Interviewer: The starting design is a 75-residue minibinder against a bacterial SCP2 domain-containing protein.

Target: MDEKIKGKKRDNLLEWLRWQGIGLGLKILAFLMRWRGKKDEWLARALRELEGVYRFESGDKKFCRYFILKKGRVFVEKSWSEKPDFTLTLYEPSKLRFRARQMMILEIIFGNKIGQSGNLFYIYQFGFIMSLLERSFRKKKLAGV

Starting design: DDDDDEAYKVIRSLKKFILSYIKYLLKLQKKKGKNGKVFKELFKIIKAVEEDDDLEELYKAFIQVNKIGRELEKE

How does it sit?

Designer: Its first and third helices lie against a mostly helical surface. On helix 1, Leu14, Phe17 and Tyr21 cover the target's aromatic patch of Phe121, Tyr124 and Phe128. On helix 3, Phe62 joins them, while Leu55 and Tyr59 meet target Trp42. All structures and outcomes here are computed, so real binding may differ.

Interviewer: Could Ser20Glu/Glu56Phe give the binder a tighter hold?

Designer: No, a far looser one is predicted. Ser20 grazes target Tyr124 and Glu56 rests against target Trp42, but the new design cannot be placed reliably, so the cause is unclear. The starting design remains the parent sequence.

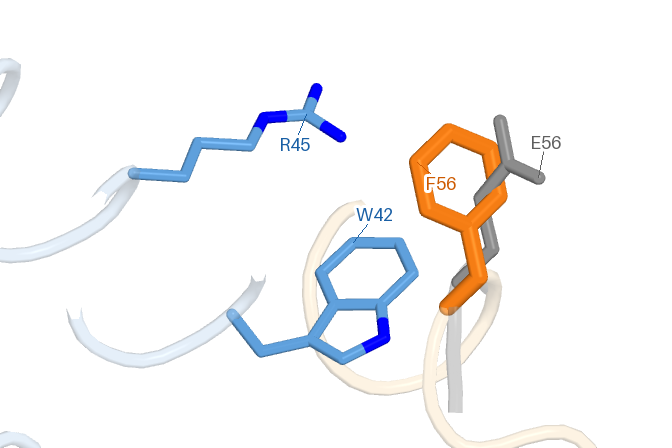
Glu56Phe overlaid on the parent pose, with the old side chain gray, the new one orange, and target Trp42 and Arg45 blue. The close-ups each come from a single predicted structure, whose polar contacts are dashed; the text counts only contacts that most of the models share.

Interviewer: Does Phe17Tyr/Phe62His weaken the interaction?

Designer: No, the modelled interaction tightens, making this the parent sequence. Tyr17 adds a hydrogen bond to the backbone of target Ile105, while His62 keeps the old ring's neighbours except target Tyr124. The binder also shifts, so neither replacement can take sole credit.

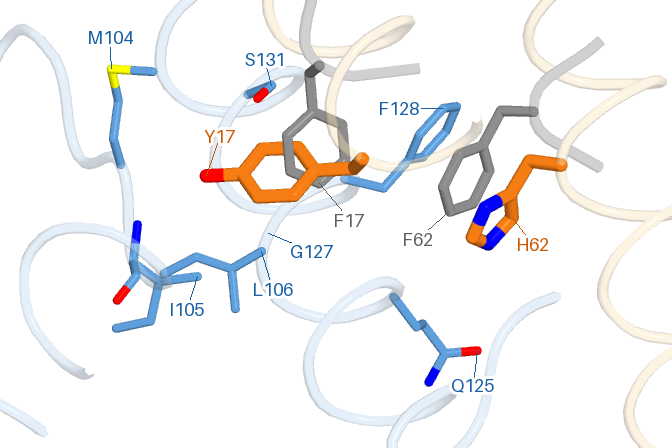
Phe17Tyr/Phe62His among target Ile105, Leu106, Gln125 and Phe128.

Interviewer: With Ile11Trp/Tyr21Trp/Tyr59Asp, would the complex be more or less stable?

Designer: Much less stable in the prediction, with no dependable arrangement. Ile11 ordinarily touches target Val145, Tyr21 the aromatic patch, and Tyr59 the target helix bearing Trp42. Bulky tryptophans might crowd the interface, but their effect is inseparable from the aspartate's.

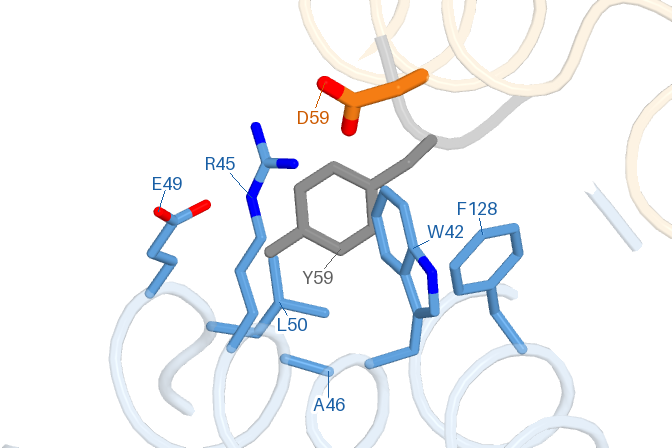
Tyr59Asp overlaid on the parent pose, near target Trp42, Arg45 and Glu49.

Interviewer: Which direction does affinity move with Tyr21Phe/Glu56Phe/Asn66Thr?

Designer: Predicted affinity moves sharply downward. In the parent sequence, Tyr21 and Asn66 touch target Phe121, and Glu56 forms a salt bridge with target Arg45. Phenylalanine cannot supply that charge, which may matter, though the new contacts are uncertain.

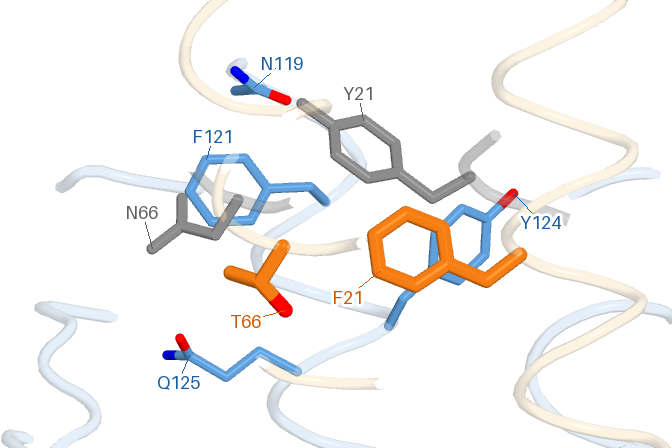
Tyr21Phe/Asn66Thr beside target Phe121, Tyr124 and Gln125.

Interviewer: Is the Tyr17Gln/His62Phe design predicted to bind more strongly?

Designer: No, it appears comparable, and the parent sequence stays. Gln17 trades the hydrogen bond to target Ile105 for bonds to target Ser131 and the Phe128 backbone. Phe62 regains target Tyr124, but binder Ser13 loses its bond to Ser131, so the changes may cancel.

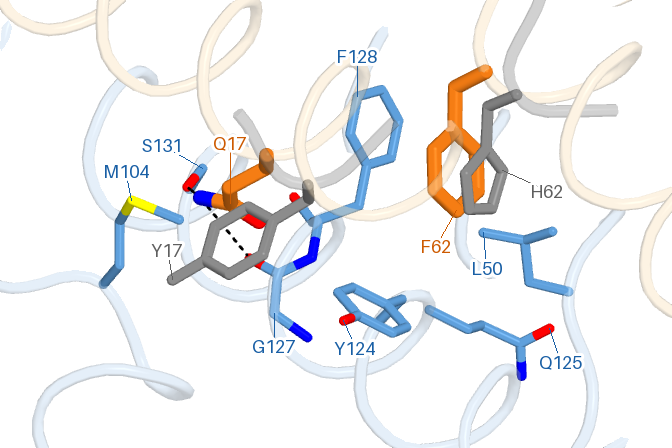
Tyr17Gln/His62Phe with target Tyr124, Phe128 and Ser131.

Interviewer: Would Tyr17Asn/Tyr24Ser hurt the binder's grip?

Designer: No, it is expected to improve it greatly, and this becomes the parent sequence. Asn17 gives up target Ile105 to hydrogen-bond with the Tyr124 backbone and lie against Phe128. Ser24 also bonds to target Tyr124, whereas Tyr24 leaned on target Leu120. Small polar side chains may fit this ring-rich surface better, though their separate contributions are unknown.

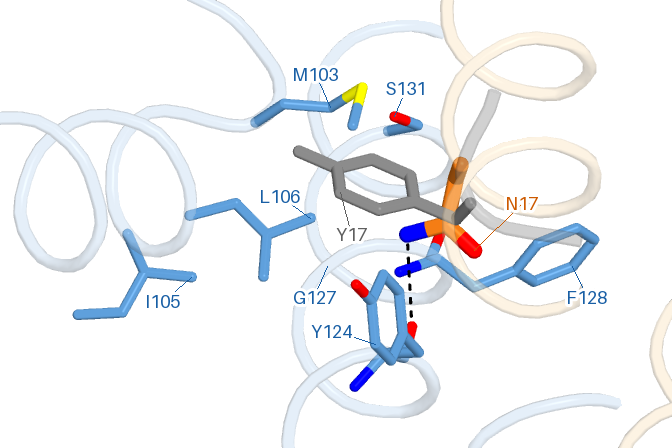
Tyr17Asn near target Ile105, Tyr124 and Phe128.

Interviewer: Could Asp3Glu/Lys9Arg/Ile18Val tighten the hold?

Designer: No, the computed hold is far looser. Position 3 loses target Lys140, and position 9, previously without a steady partner, brings positive charge near target Arg138. Val18 still reaches target Phe128, but binder Leu55 loses its backbone hydrogen bond to target Gly144. Repulsion and loosening at the target's tail could both contribute.

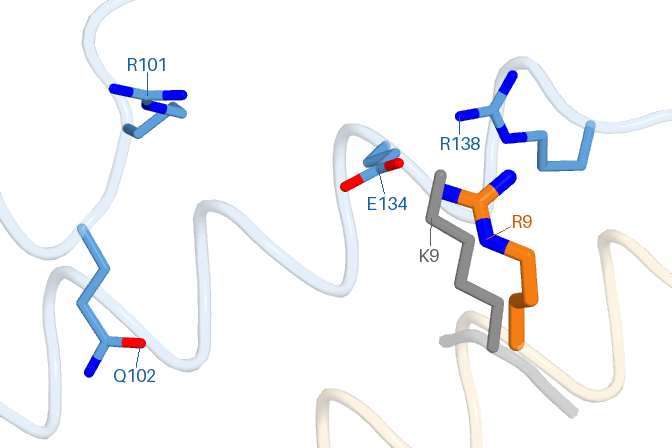
Lys9Arg near target Glu134 and Arg138.

Interviewer: Does Leu14Ile/Leu55Ile/His62Phe weaken the interaction?

Designer: No, the predicted interaction is essentially unaffected, and the parent sequence stands. Ile14 keeps target Phe128 but drops Ser131, and Ile55 keeps target Trp42 and Arg135 but releases the tail. Phe62 adds target Leu50 and Tyr124, perhaps compensating with extra hydrophobic contact.

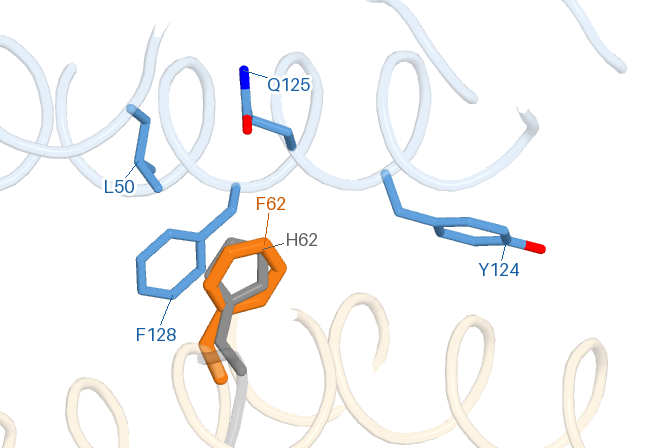
His62Phe among target Leu50, Tyr124, Gln125 and Phe128.

Interviewer: Would Tyr21Asn/Tyr59Gly/Arg70Asn make the complex more or less stable?

Designer: Far less stable as modelled, with no trustworthy placement. Tyr21 and Arg70 normally meet target Phe121, while Tyr59 spans target Trp42, Glu49 and Phe128. Shrinking all three probably strips away too much buried surface.

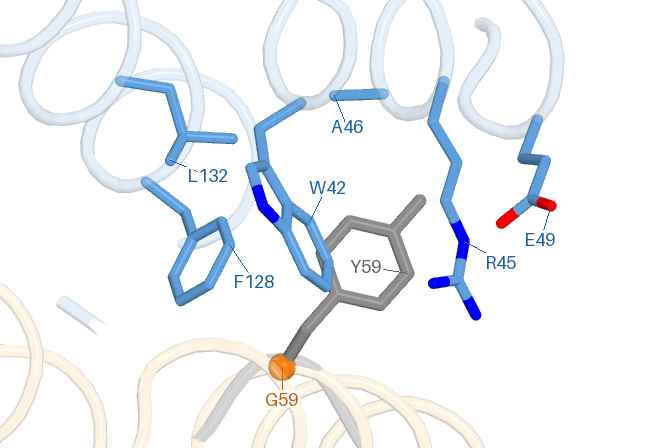
Tyr59Gly overlaid on the parent pose, near target Trp42, Glu49 and Phe128.

Interviewer: Where does affinity go with Asp3Gly/Leu14Met?

Designer: Steeply downward, by prediction. Gly3 loses target Lys140, while Met14 keeps leucine's partners and adds target Leu132. However, binder Asn17 leaves target Phe128, and contacts with target Gly144 and Val145 are lost. These losses may outweigh methionine's longer reach.

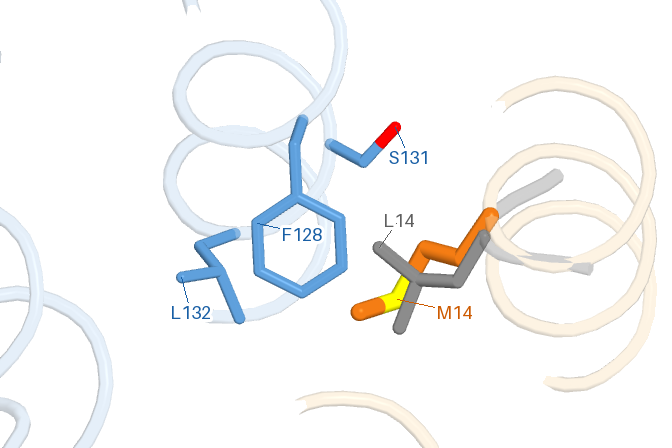
Leu14Met beside target Phe128, Ser131 and Leu132.

Interviewer: Is Leu14Glu/Glu73Asp predicted to bind more strongly?

Designer: No, it appears to bind more weakly, in a shifted position. Glu14 puts a charge where leucine met target Phe128, probably a poor match. Asp73 swaps hydrogen bonds to the backbone of target Leu120 and Phe121 for bonds to Asn119 and Tyr122, and approaches the like charge of target Asp85.

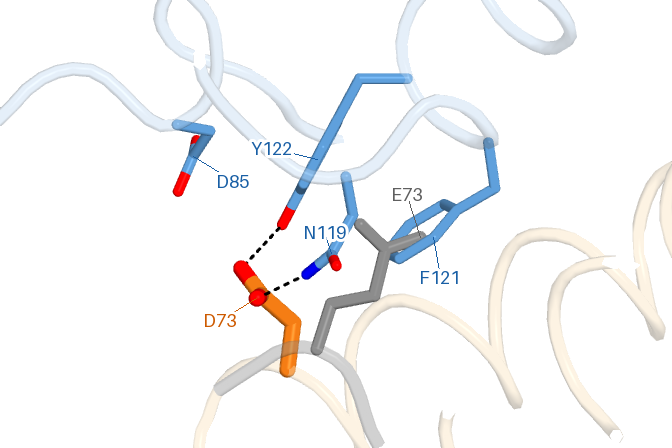
Glu73Asp near target Asp85, Asn119 and Tyr122, with the old binder overlaid on the new pose.

Interviewer: Would Leu14Phe/Leu55His hurt the grip?

Designer: Yes, expected binding weakens greatly, and no clear binding mode emerges. Leu14 fits against target Phe128 and Ser131, and Leu55 against target Trp42, Arg135 and Val145. Rigid rings may not suit one or both spaces.

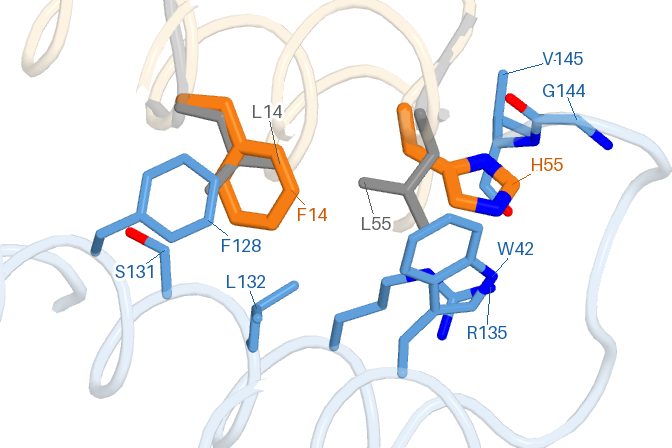
Leu14Phe/Leu55His overlaid on the parent pose, among target Trp42, Phe128 and Arg135.

Interviewer: Could Leu14Ser/Glu73Asp give a tighter hold?

Designer: No, the predicted hold is far looser, with the contacts unresolved. Asp73 also accompanies Glu14 in the milder loss earlier, which points to serine for the extra damage. It is probably too small to replace leucine against target Phe128.

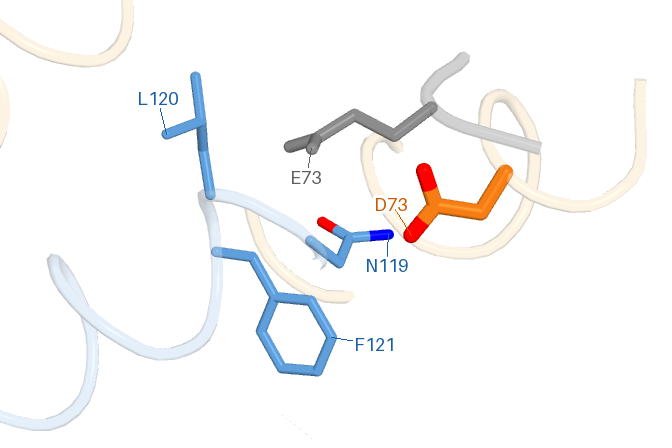
Glu73Asp overlaid on the parent pose, beside target Asn119, Leu120 and Phe121.

Interviewer: Does Ala7Ile/Ser24Pro/Arg70Glu weaken the interaction?

Designer: Yes, the modelled interaction weakens severely, leaving the binder's position uncertain. In the parent sequence, Ala7 touches target Arg138, Ser24 bonds to target Tyr124, and Arg70 lies against target Phe121. Proline lacks serine's hydroxyl and may distort helix 1, but any of the replacements could be responsible.

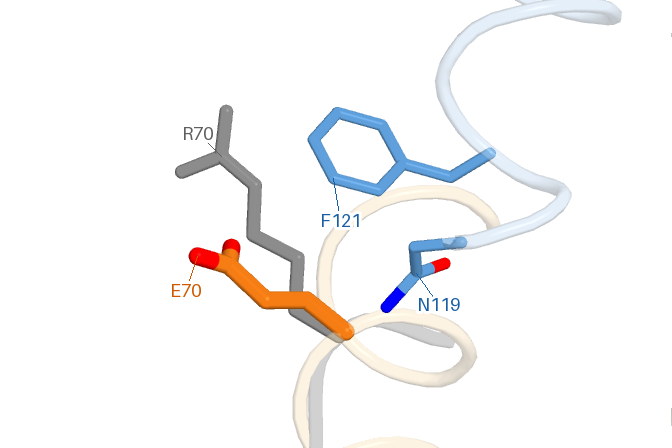
Arg70Glu overlaid on the parent pose, near target Asn119 and Phe121.

Interviewer: With Lys9Arg/Ile18Met/Tyr59Asp, is the complex more or less stable?

Designer: About equally stable in the prediction, so the parent sequence is kept. Asp59 loses much of tyrosine's broad contact but retains target Trp42 and forms a salt bridge with target Arg45, which may compensate. Met18 moves from target Phe128 to Tyr124, and Arg9 only brushes target Glu134. So neither Asp59 nor Arg9 necessarily spoils a design.

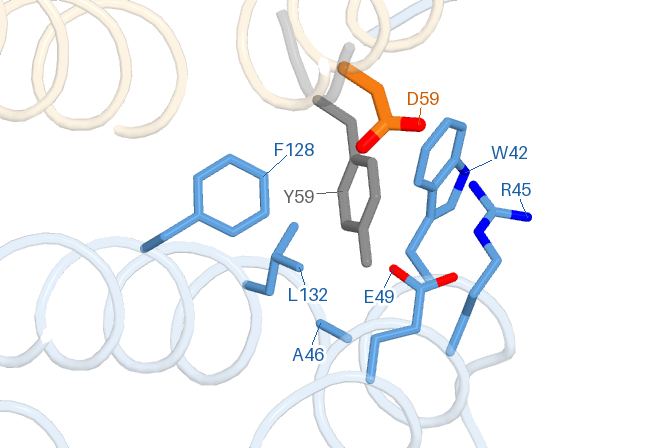
Tyr59Asp beside target Trp42, Arg45 and Glu49.

Interviewer: Which way does affinity move with Lys16Phe/Ser20Gly/His62Phe?

Designer: Computed affinity moves upward, giving a new parent sequence. Position 16 leaves target Met103 to set its new ring against Tyr124, which Gly20 now only skims, and Phe62 adds target Leu50. Glycine may make room for Phe16. Phe62 also appears in two designs with little change, so the helix 1 pair may matter more, though nothing isolates it.

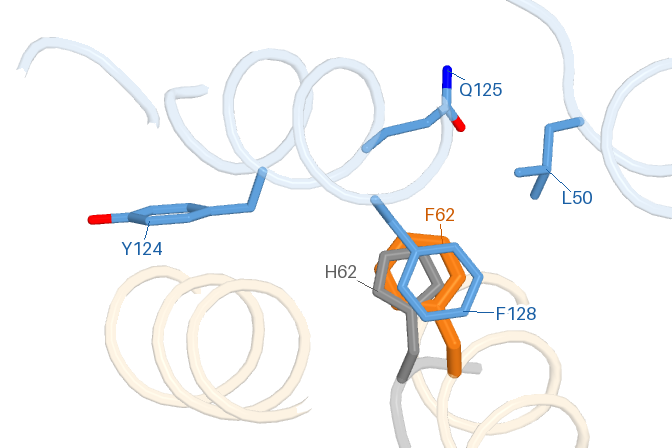
His62Phe with target Leu50, Tyr124, Gln125 and Phe128.

Interviewer: Which design comes out best overall?

Designer: That one, which is predicted to bind far better than the start. It carries Lys16Phe/Phe17Asn/Ser20Gly/Tyr24Ser, with position 62 back to phenylalanine.

Final design: DDDDDEAYKVIRSLKFNILGYIKSLLKLQKKKGKNGKVFKELFKIIKAVEEDDDLEELYKAFIQVNKIGRELEKE

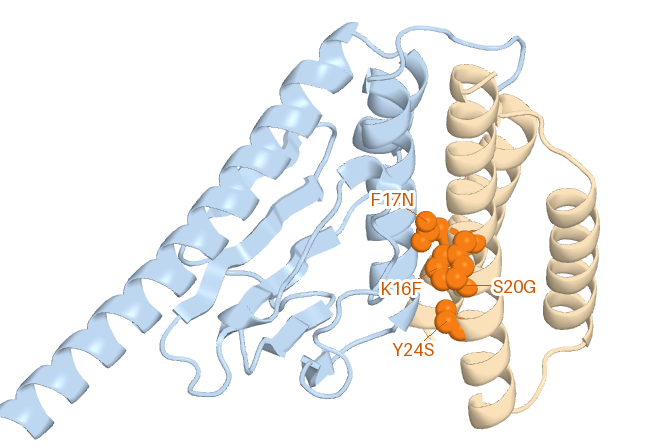
The final complex, with the target pale blue, the binder pale orange, and side chains that differ from the start as orange spheres.

Interviewer: What does this target want from a binder?

Designer: The predictions favor hydrophobic cover for target Phe121, Tyr124 and Phe128, supplied by binder Leu14, Phe16, Ile18, Tyr21 and Phe62. Between these they favor small residues: asparagine at 17, bonding to the target backbone, glycine at 20 and serine at 24.

On helix 3, Leu55 links target Trp42 to the target's tail, and Tyr59 spreads across the neighbouring target helix, although aspartate paired with target Arg45 is tolerated in one combination. Binder positions 14 and 55 accept leucine or isoleucine, and 62 accepts phenylalanine or histidine.

The predictions disfavor designs with polar residues, methionine or phenylalanine at binder position 14, phenylalanine at 56, proline at 24, or replacements of Tyr21, Arg70 or Glu73. Each of those comes with other replacements, so they are choices to avoid provisionally.